# Nanobody edits at the surface of a YdhG-like protein

The target is a bacterial YdhG-like domain-containing protein. Its binding site combines helical surfaces with neighboring loops.

Target sequence: MAQIVPTELQTDINCQVLDHVKGLSAHSDIVEALGAAMNPLGDVQFFCPDPQQYLYAVASTKGIIIALAVGMNTIGFRLDDRMKERALVSGGAAYPECGKQWVSFTLFQNDWPKVDIEFWARKAYVAARELER

Starting nanobody (VHH): EVQLVESGGGLVQPGGSLTLSCAASGFTFSSAIMAWYRQAPGKKRELVAGITRTGYALYADSVKGRFTISRDNAKNSVYLQMNSLRAEDTAVYYCAAYLFDSDDLPSAIVYWGQGTLVTVSS

The site centers on target Trp112 and Pro113, with Asn110, Lys114, Asp116 and Glu118 nearby, and extends to a helix carrying Asp29, Glu32, Ala33 and Ala36. Numbering is sequential along each chain and follows no antibody scheme. All structures and binding effects here are computed, not measured. Each trial edits the parent, the best design so far.

## Trial 1: Positions 33 and 98

The edits are isoleucine 33 to tryptophan in CDR1 and tyrosine 98 to glutamine in CDR3. Both original residues touch target Pro113, with Ile33 also reaching Asp116 and Tyr98 reaching Lys114. Due to these edits, the predicted interaction is severely undermined, and the parent stays. No reliable complex emerges, and neither edit can be singled out.

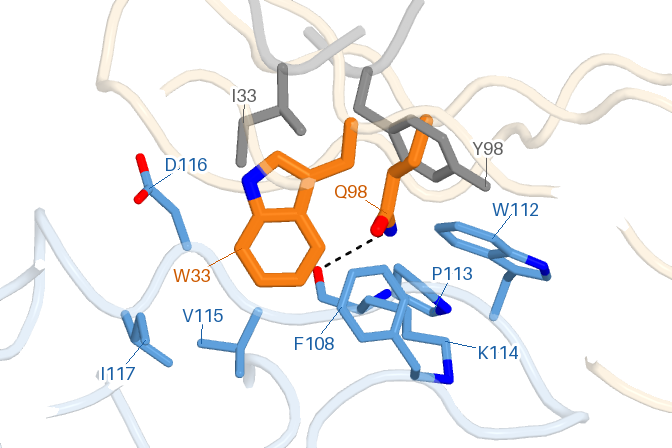
Isoleucine 33 to tryptophan and tyrosine 98 to glutamine near target Pro113, Lys114 and Asp116, with old side chains gray, new ones orange and target residues blue. These views use one predicted model apiece and draw its polar contacts as dashes; the text counts only contacts that most of the models share.

## Trial 2: Position 56

Tyrosine 56 to phenylalanine alters a CDR2 ring lying against target Glu32, Ala33 and Ala36. This variant is predicted to bind far better and becomes the parent. The ring keeps the same neighbors, so the alanine-rich patch probably suits it better without a hydroxyl, which is costly to shield from water.

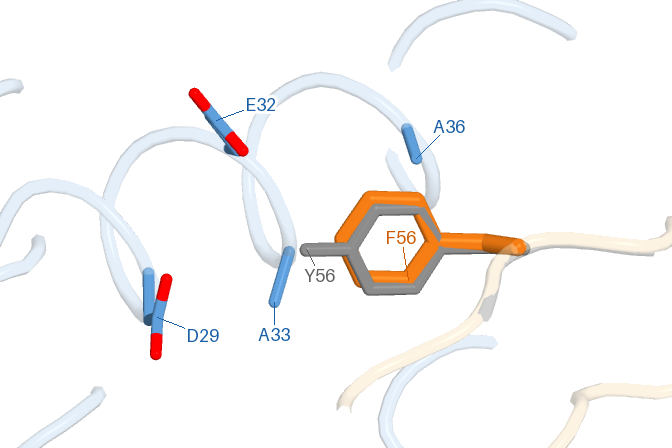
Tyrosine 56 to phenylalanine beside target Glu32, Ala33 and Ala36.

## Trial 3: Positions 59 and 104

Tyrosine 59 to methionine in CDR2 accompanies aspartate 104 to proline in CDR3. Tyr59 has no lasting target contact, while Asp104 grazes target Met83, Arg86 and Phe119. With both introduced, we see much looser predicted binding, and neither is kept. The binder shifts, Met59 makes no stable contact, and Pro104 only brushes Arg86. Proline may distort the loop, but its effect is not isolated.

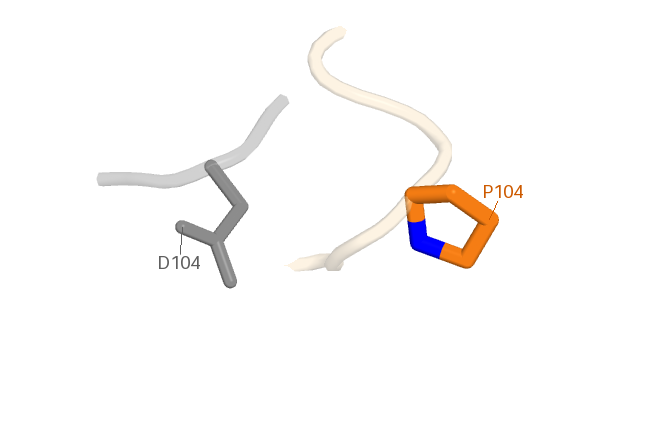
Aspartate 104 to proline, with the old binder laid onto the new pose and no target residue close enough to draw.

## Trial 4: Position 53

Arginine 53 to tyrosine replaces a CDR2 residue that forms a salt bridge with target Asp116. The variant is predicted to bind far worse and is discarded. It cannot be placed reliably on the target, plausibly because a neutral ring cannot replace the charge pairing.

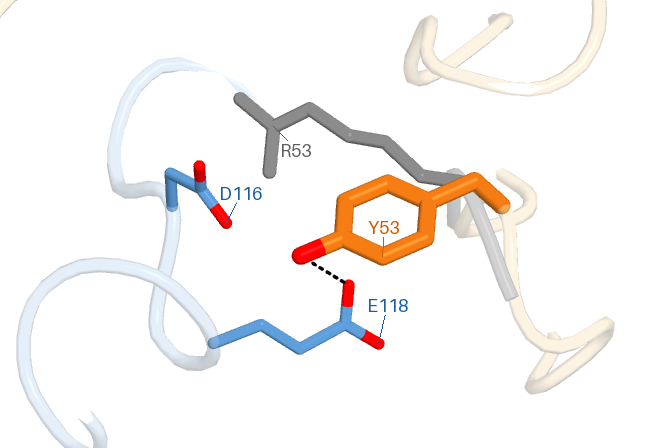
Arginine 53 to tyrosine near target Asp116 and Glu118.

## Trial 5: Position 105

The edit is leucine 105 to aspartate, where CDR3 rests against target Arg86. The predicted outcome is essentially no change, so the parent stays. Asp105 forms a salt bridge with Arg86, while binder Asp104 gains a salt bridge with target Arg82 and a backbone hydrogen bond to Arg86. The cost of stripping water from these charges may offset the gains.

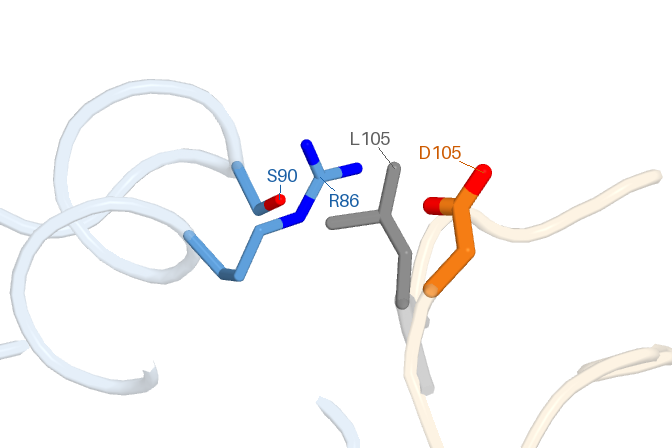
Leucine 105 to aspartate near target Arg86 and Ser90.

## Trial 6: Position 58

Leucine 58 to threonine changes a CDR2 side chain nestled against target Asp29 and Trp112. The edit is computed to be strongly unfavorable and is dropped. The binding geometry becomes uncertain, and the shorter, more polar threonine probably covers the tryptophan poorly.

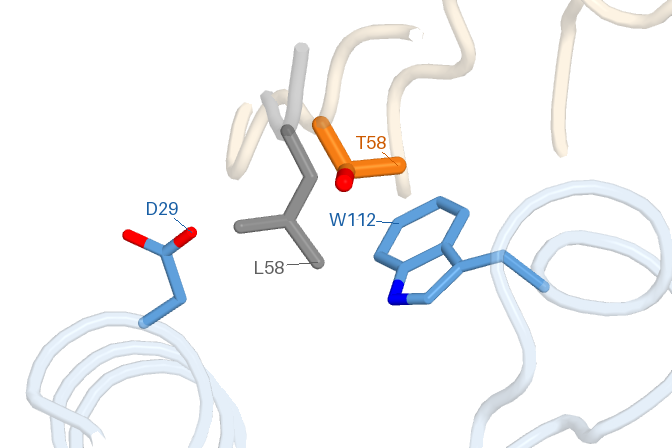
Leucine 58 to threonine near target Asp29 and Trp112.

## Trial 7: Position 106

Proline 106 to tyrosine alters a CDR3 contact with target Phe119 and Trp120. Due to this edit, the modelled interaction is weakened, and proline stays. Tyrosine keeps both aromatic neighbors, reaches target Arg86 and Asp116, and hydrogen-bonds to Asp116, with a backbone hydrogen bond to Ser90 as well. These additions do not explain the decline; proline's rigidity may matter more.

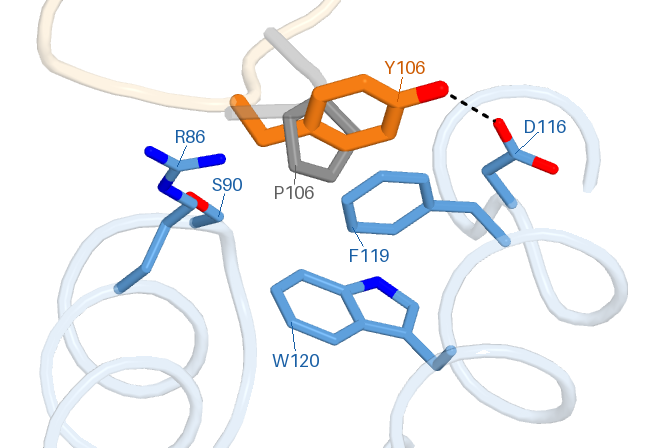
Proline 106 to tyrosine among target Arg86, Ser90, Asp116, Phe119 and Trp120.

## Trial 8: Position 32

Alanine 32 to leucine enlarges a CDR1 residue with no consistent target contact. The variant is dropped, with far worse predicted binding. Leucine does not engage the target either, so contacts offer no explanation, though it might crowd the binder's own loops.

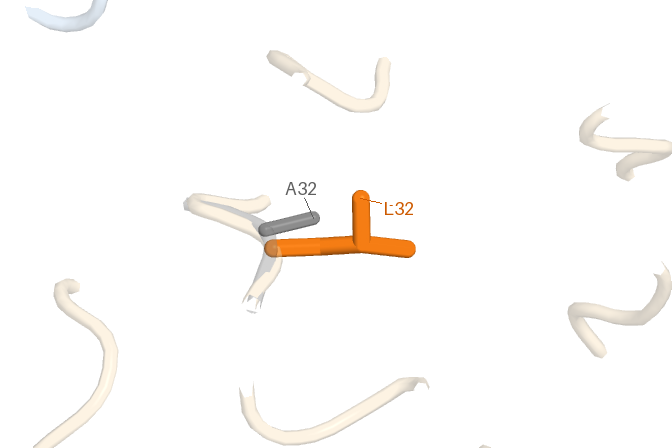
Alanine 32 to leucine, with no target residue close enough to draw.

## Trial 9: Position 53

Arginine 53 to glycine removes the side chain paired with target Asp116. With glycine in place, we see much looser predicted binding, and the parent stands. No dependable arrangement is found. The lost charge is again a likely cause, perhaps compounded by a more flexible CDR2.

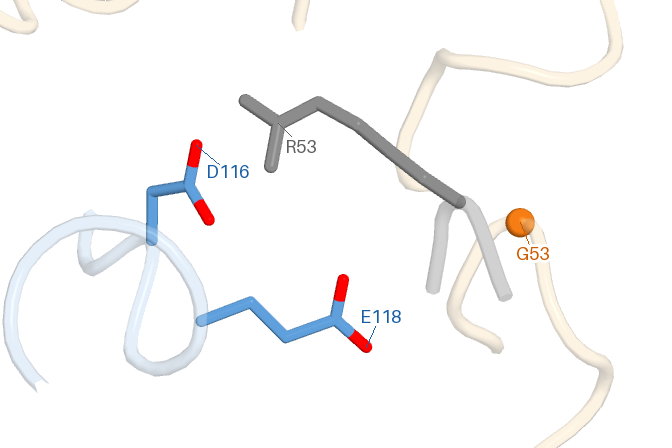
Arginine 53 to glycine near target Asp116 and Glu118.

## Trial 10: Positions 98 and 108

Tyrosine 98 to phenylalanine comes with alanine 108 to glutamine, both in CDR3. Tyr98 lies against target Pro113 and Lys114, and Ala108 just reaches Lys114. This variant is expected to bind worse and is set aside. Phe98 preserves the ring's contacts, while Gln108 leans on Lys114 and hydrogen-bonds to its backbone. The contacts do not account for the loss, which could come from either edit.

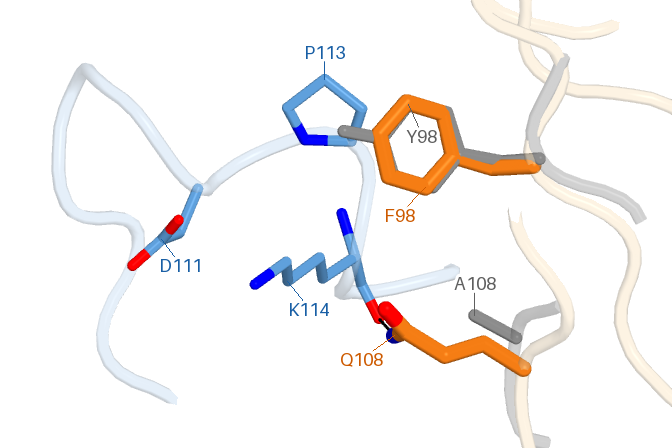
Tyrosine 98 to phenylalanine and alanine 108 to glutamine near target Pro113 and Lys114.

## Trial 11: Position 53

The edit is arginine 53 to leucine, placing a hydrophobic side chain at the salt bridge to target Asp116. The predicted outcome is a steep decline, so arginine stays. The complex is again poorly defined. Aromatic, minimal and aliphatic replacements all fare alike, suggesting that this acidic patch needs a long, positive partner.

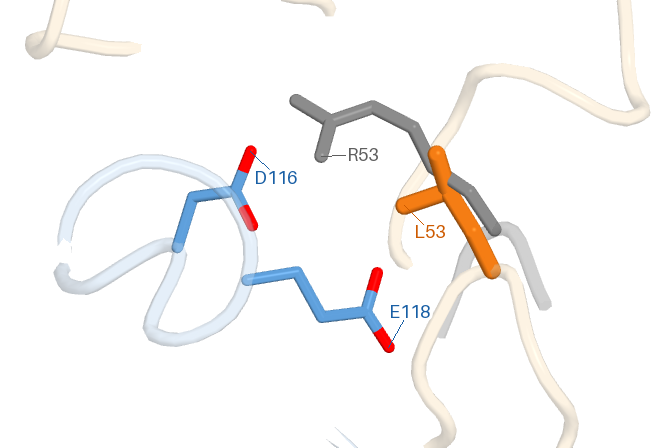
Arginine 53 to leucine near target Asp116 and Glu118.

## Trial 12: Position 98

Tyrosine 98 to histidine changes the ring covering target Pro113 and Lys114. The computed effect is highly unfavorable, and the edit is rejected. Histidine touches only Pro113, and binder Tyr37 loses its hydrogen bond to the backbone of target Asn110. A smaller, more polar ring may seat this face of the nanobody less well.

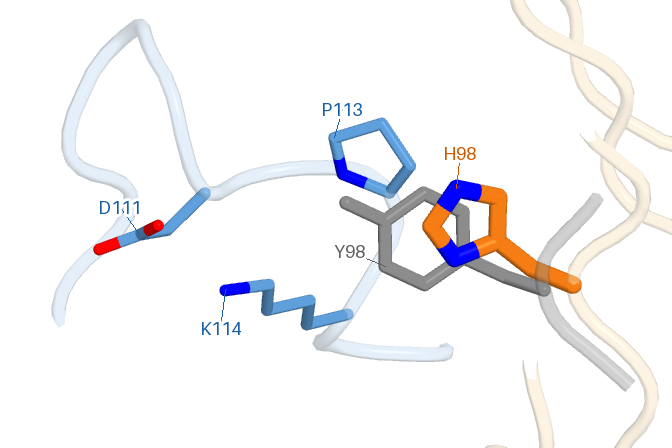
Tyrosine 98 to histidine near target Pro113 and Lys114.

## Trial 13: Position 52

Threonine 52 to isoleucine replaces a CDR2 residue that contacts target Trp112 and Glu118 and hydrogen-bonds to the latter. Due to this edit, the predicted interaction is reinforced, giving a new parent. Isoleucine keeps both neighbors, and binder Arg53 now lies against Glu118, although positions 52 and 54 lose their hydrogen bonds to it. Better nonpolar packing beside Trp112 probably outweighs those bonds.

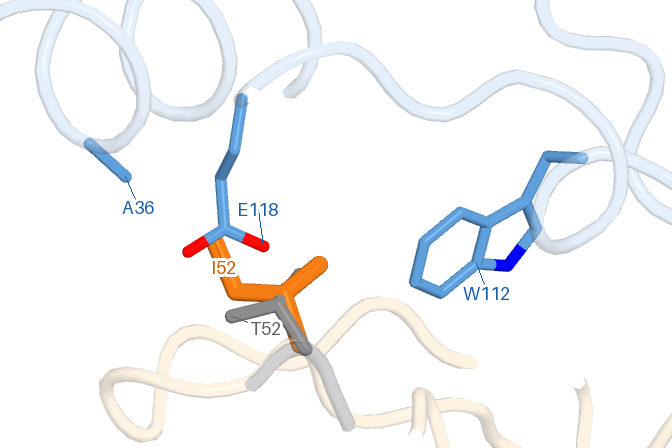
Threonine 52 to isoleucine near target Ala36, Trp112 and Glu118.

## Trial 14: Positions 105 and 107

Leucine 105 to glycine is paired with serine 107 to aspartate in CDR3. Leu105 skims target Arg86 and Ser90, while Ser107 has no persistent contact. The variant is predicted to bind better and is kept as the parent. Gly105 lightly touches target Arg86 and Phe119, and Asp107 makes a salt bridge with Arg86 and a hydrogen bond to Ser90. Glycine may help the loop present the aspartate, but their contributions cannot be separated.

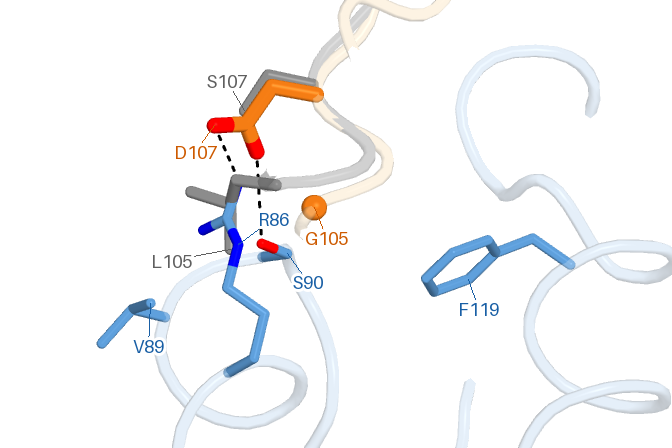
Leucine 105 to glycine and serine 107 to aspartate near target Arg86, Ser90 and Phe119.

## Trial 15: Position 52

Isoleucine 52 to threonine restores the starting residue where isoleucine meets target Trp112 and Glu118. With this reversal, we see much looser modelled binding, so isoleucine stays. Binder Thr52 and Thr54 regain their hydrogen bonds to Glu118, but Arg53 loses its packing and backbone hydrogen bond there. This suggests that isoleucine also helps position Arg53.

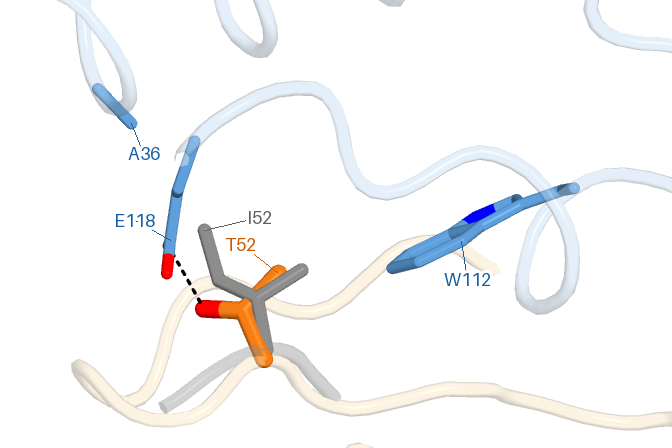
Isoleucine 52 to threonine near target Ala36, Trp112 and Glu118.

## Trial 16: Position 100

Phenylalanine 100 to tryptophan enlarges a CDR3 ring resting on target Lys114 and Asp116. The variant is predicted to bind far worse and is not kept. Trp100 retains only Asp116, and binder Ala108 also leaves Lys114. Binder Pro106 now touches target Ser90, while Asp107 loses its hydrogen bond there. The larger ring probably displaces the loop.

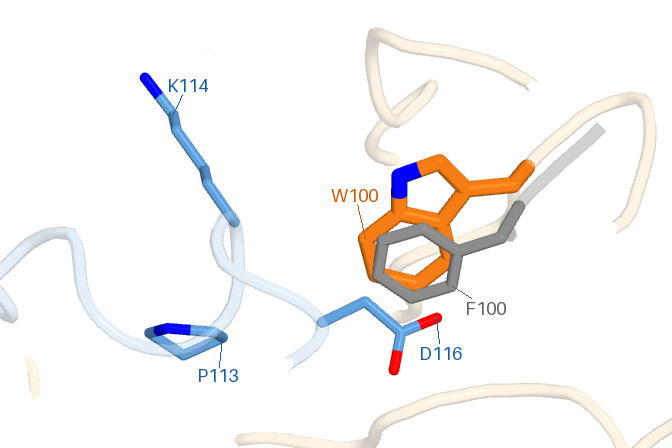
Phenylalanine 100 to tryptophan near target Pro113, Lys114 and Asp116.

## Final design and target preferences

The best design carries tyrosine 56 to phenylalanine, threonine 52 to isoleucine, leucine 105 to glycine and serine 107 to aspartate. It is predicted to bind far better than the starting nanobody, with a confidently modelled interface.

Final sequence: EVQLVESGGGLVQPGGSLTLSCAASGFTFSSAIMAWYRQAPGKKRELVAGIIRTGFALYADSVKGRFTISRDNAKNSVYLQMNSLRAEDTAVYYCAAYLFDSDDGPDAIVYWGQGTLVTVSS

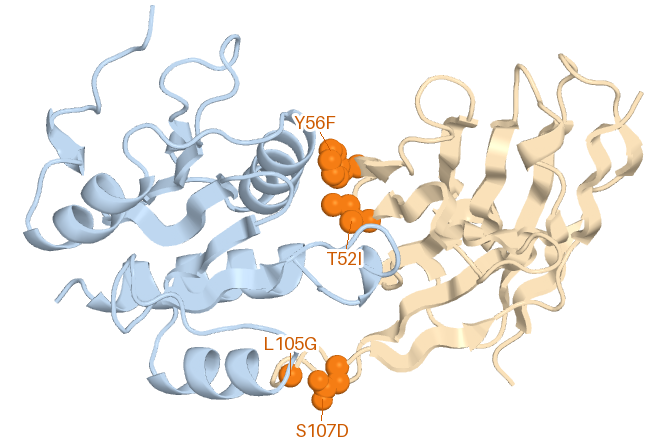
The final complex, with the target pale blue, the binder pale orange and side chains that differ from the start as orange spheres.

The predictions favor a nonpolar CDR2 face, with binder Ile52 and Leu58 against target Trp112 and binder Phe56 against target Ala33 and Ala36. They also favor complementary charges: binder Arg53 at target Asp116 and Glu118, and binder Asp107, tested only alongside Gly105, at target Arg86.

In CDR3, Tyr98 and Phe100 are preferred around target Lys114, and Pro106 against target Phe119 and Trp120. Binder framework residues Tyr37, Arg45 and Leu47 hold target Asn110, and binder Lys64 pairs with target Asp29, though no trial tests them.

The predictions disfavor neutral replacements at binder position 53, smaller polar residues at 58 and 98, and extra bulk at 32, 100 and 106. Added hydrogen bonds or salt bridges alone do not ensure better predicted binding.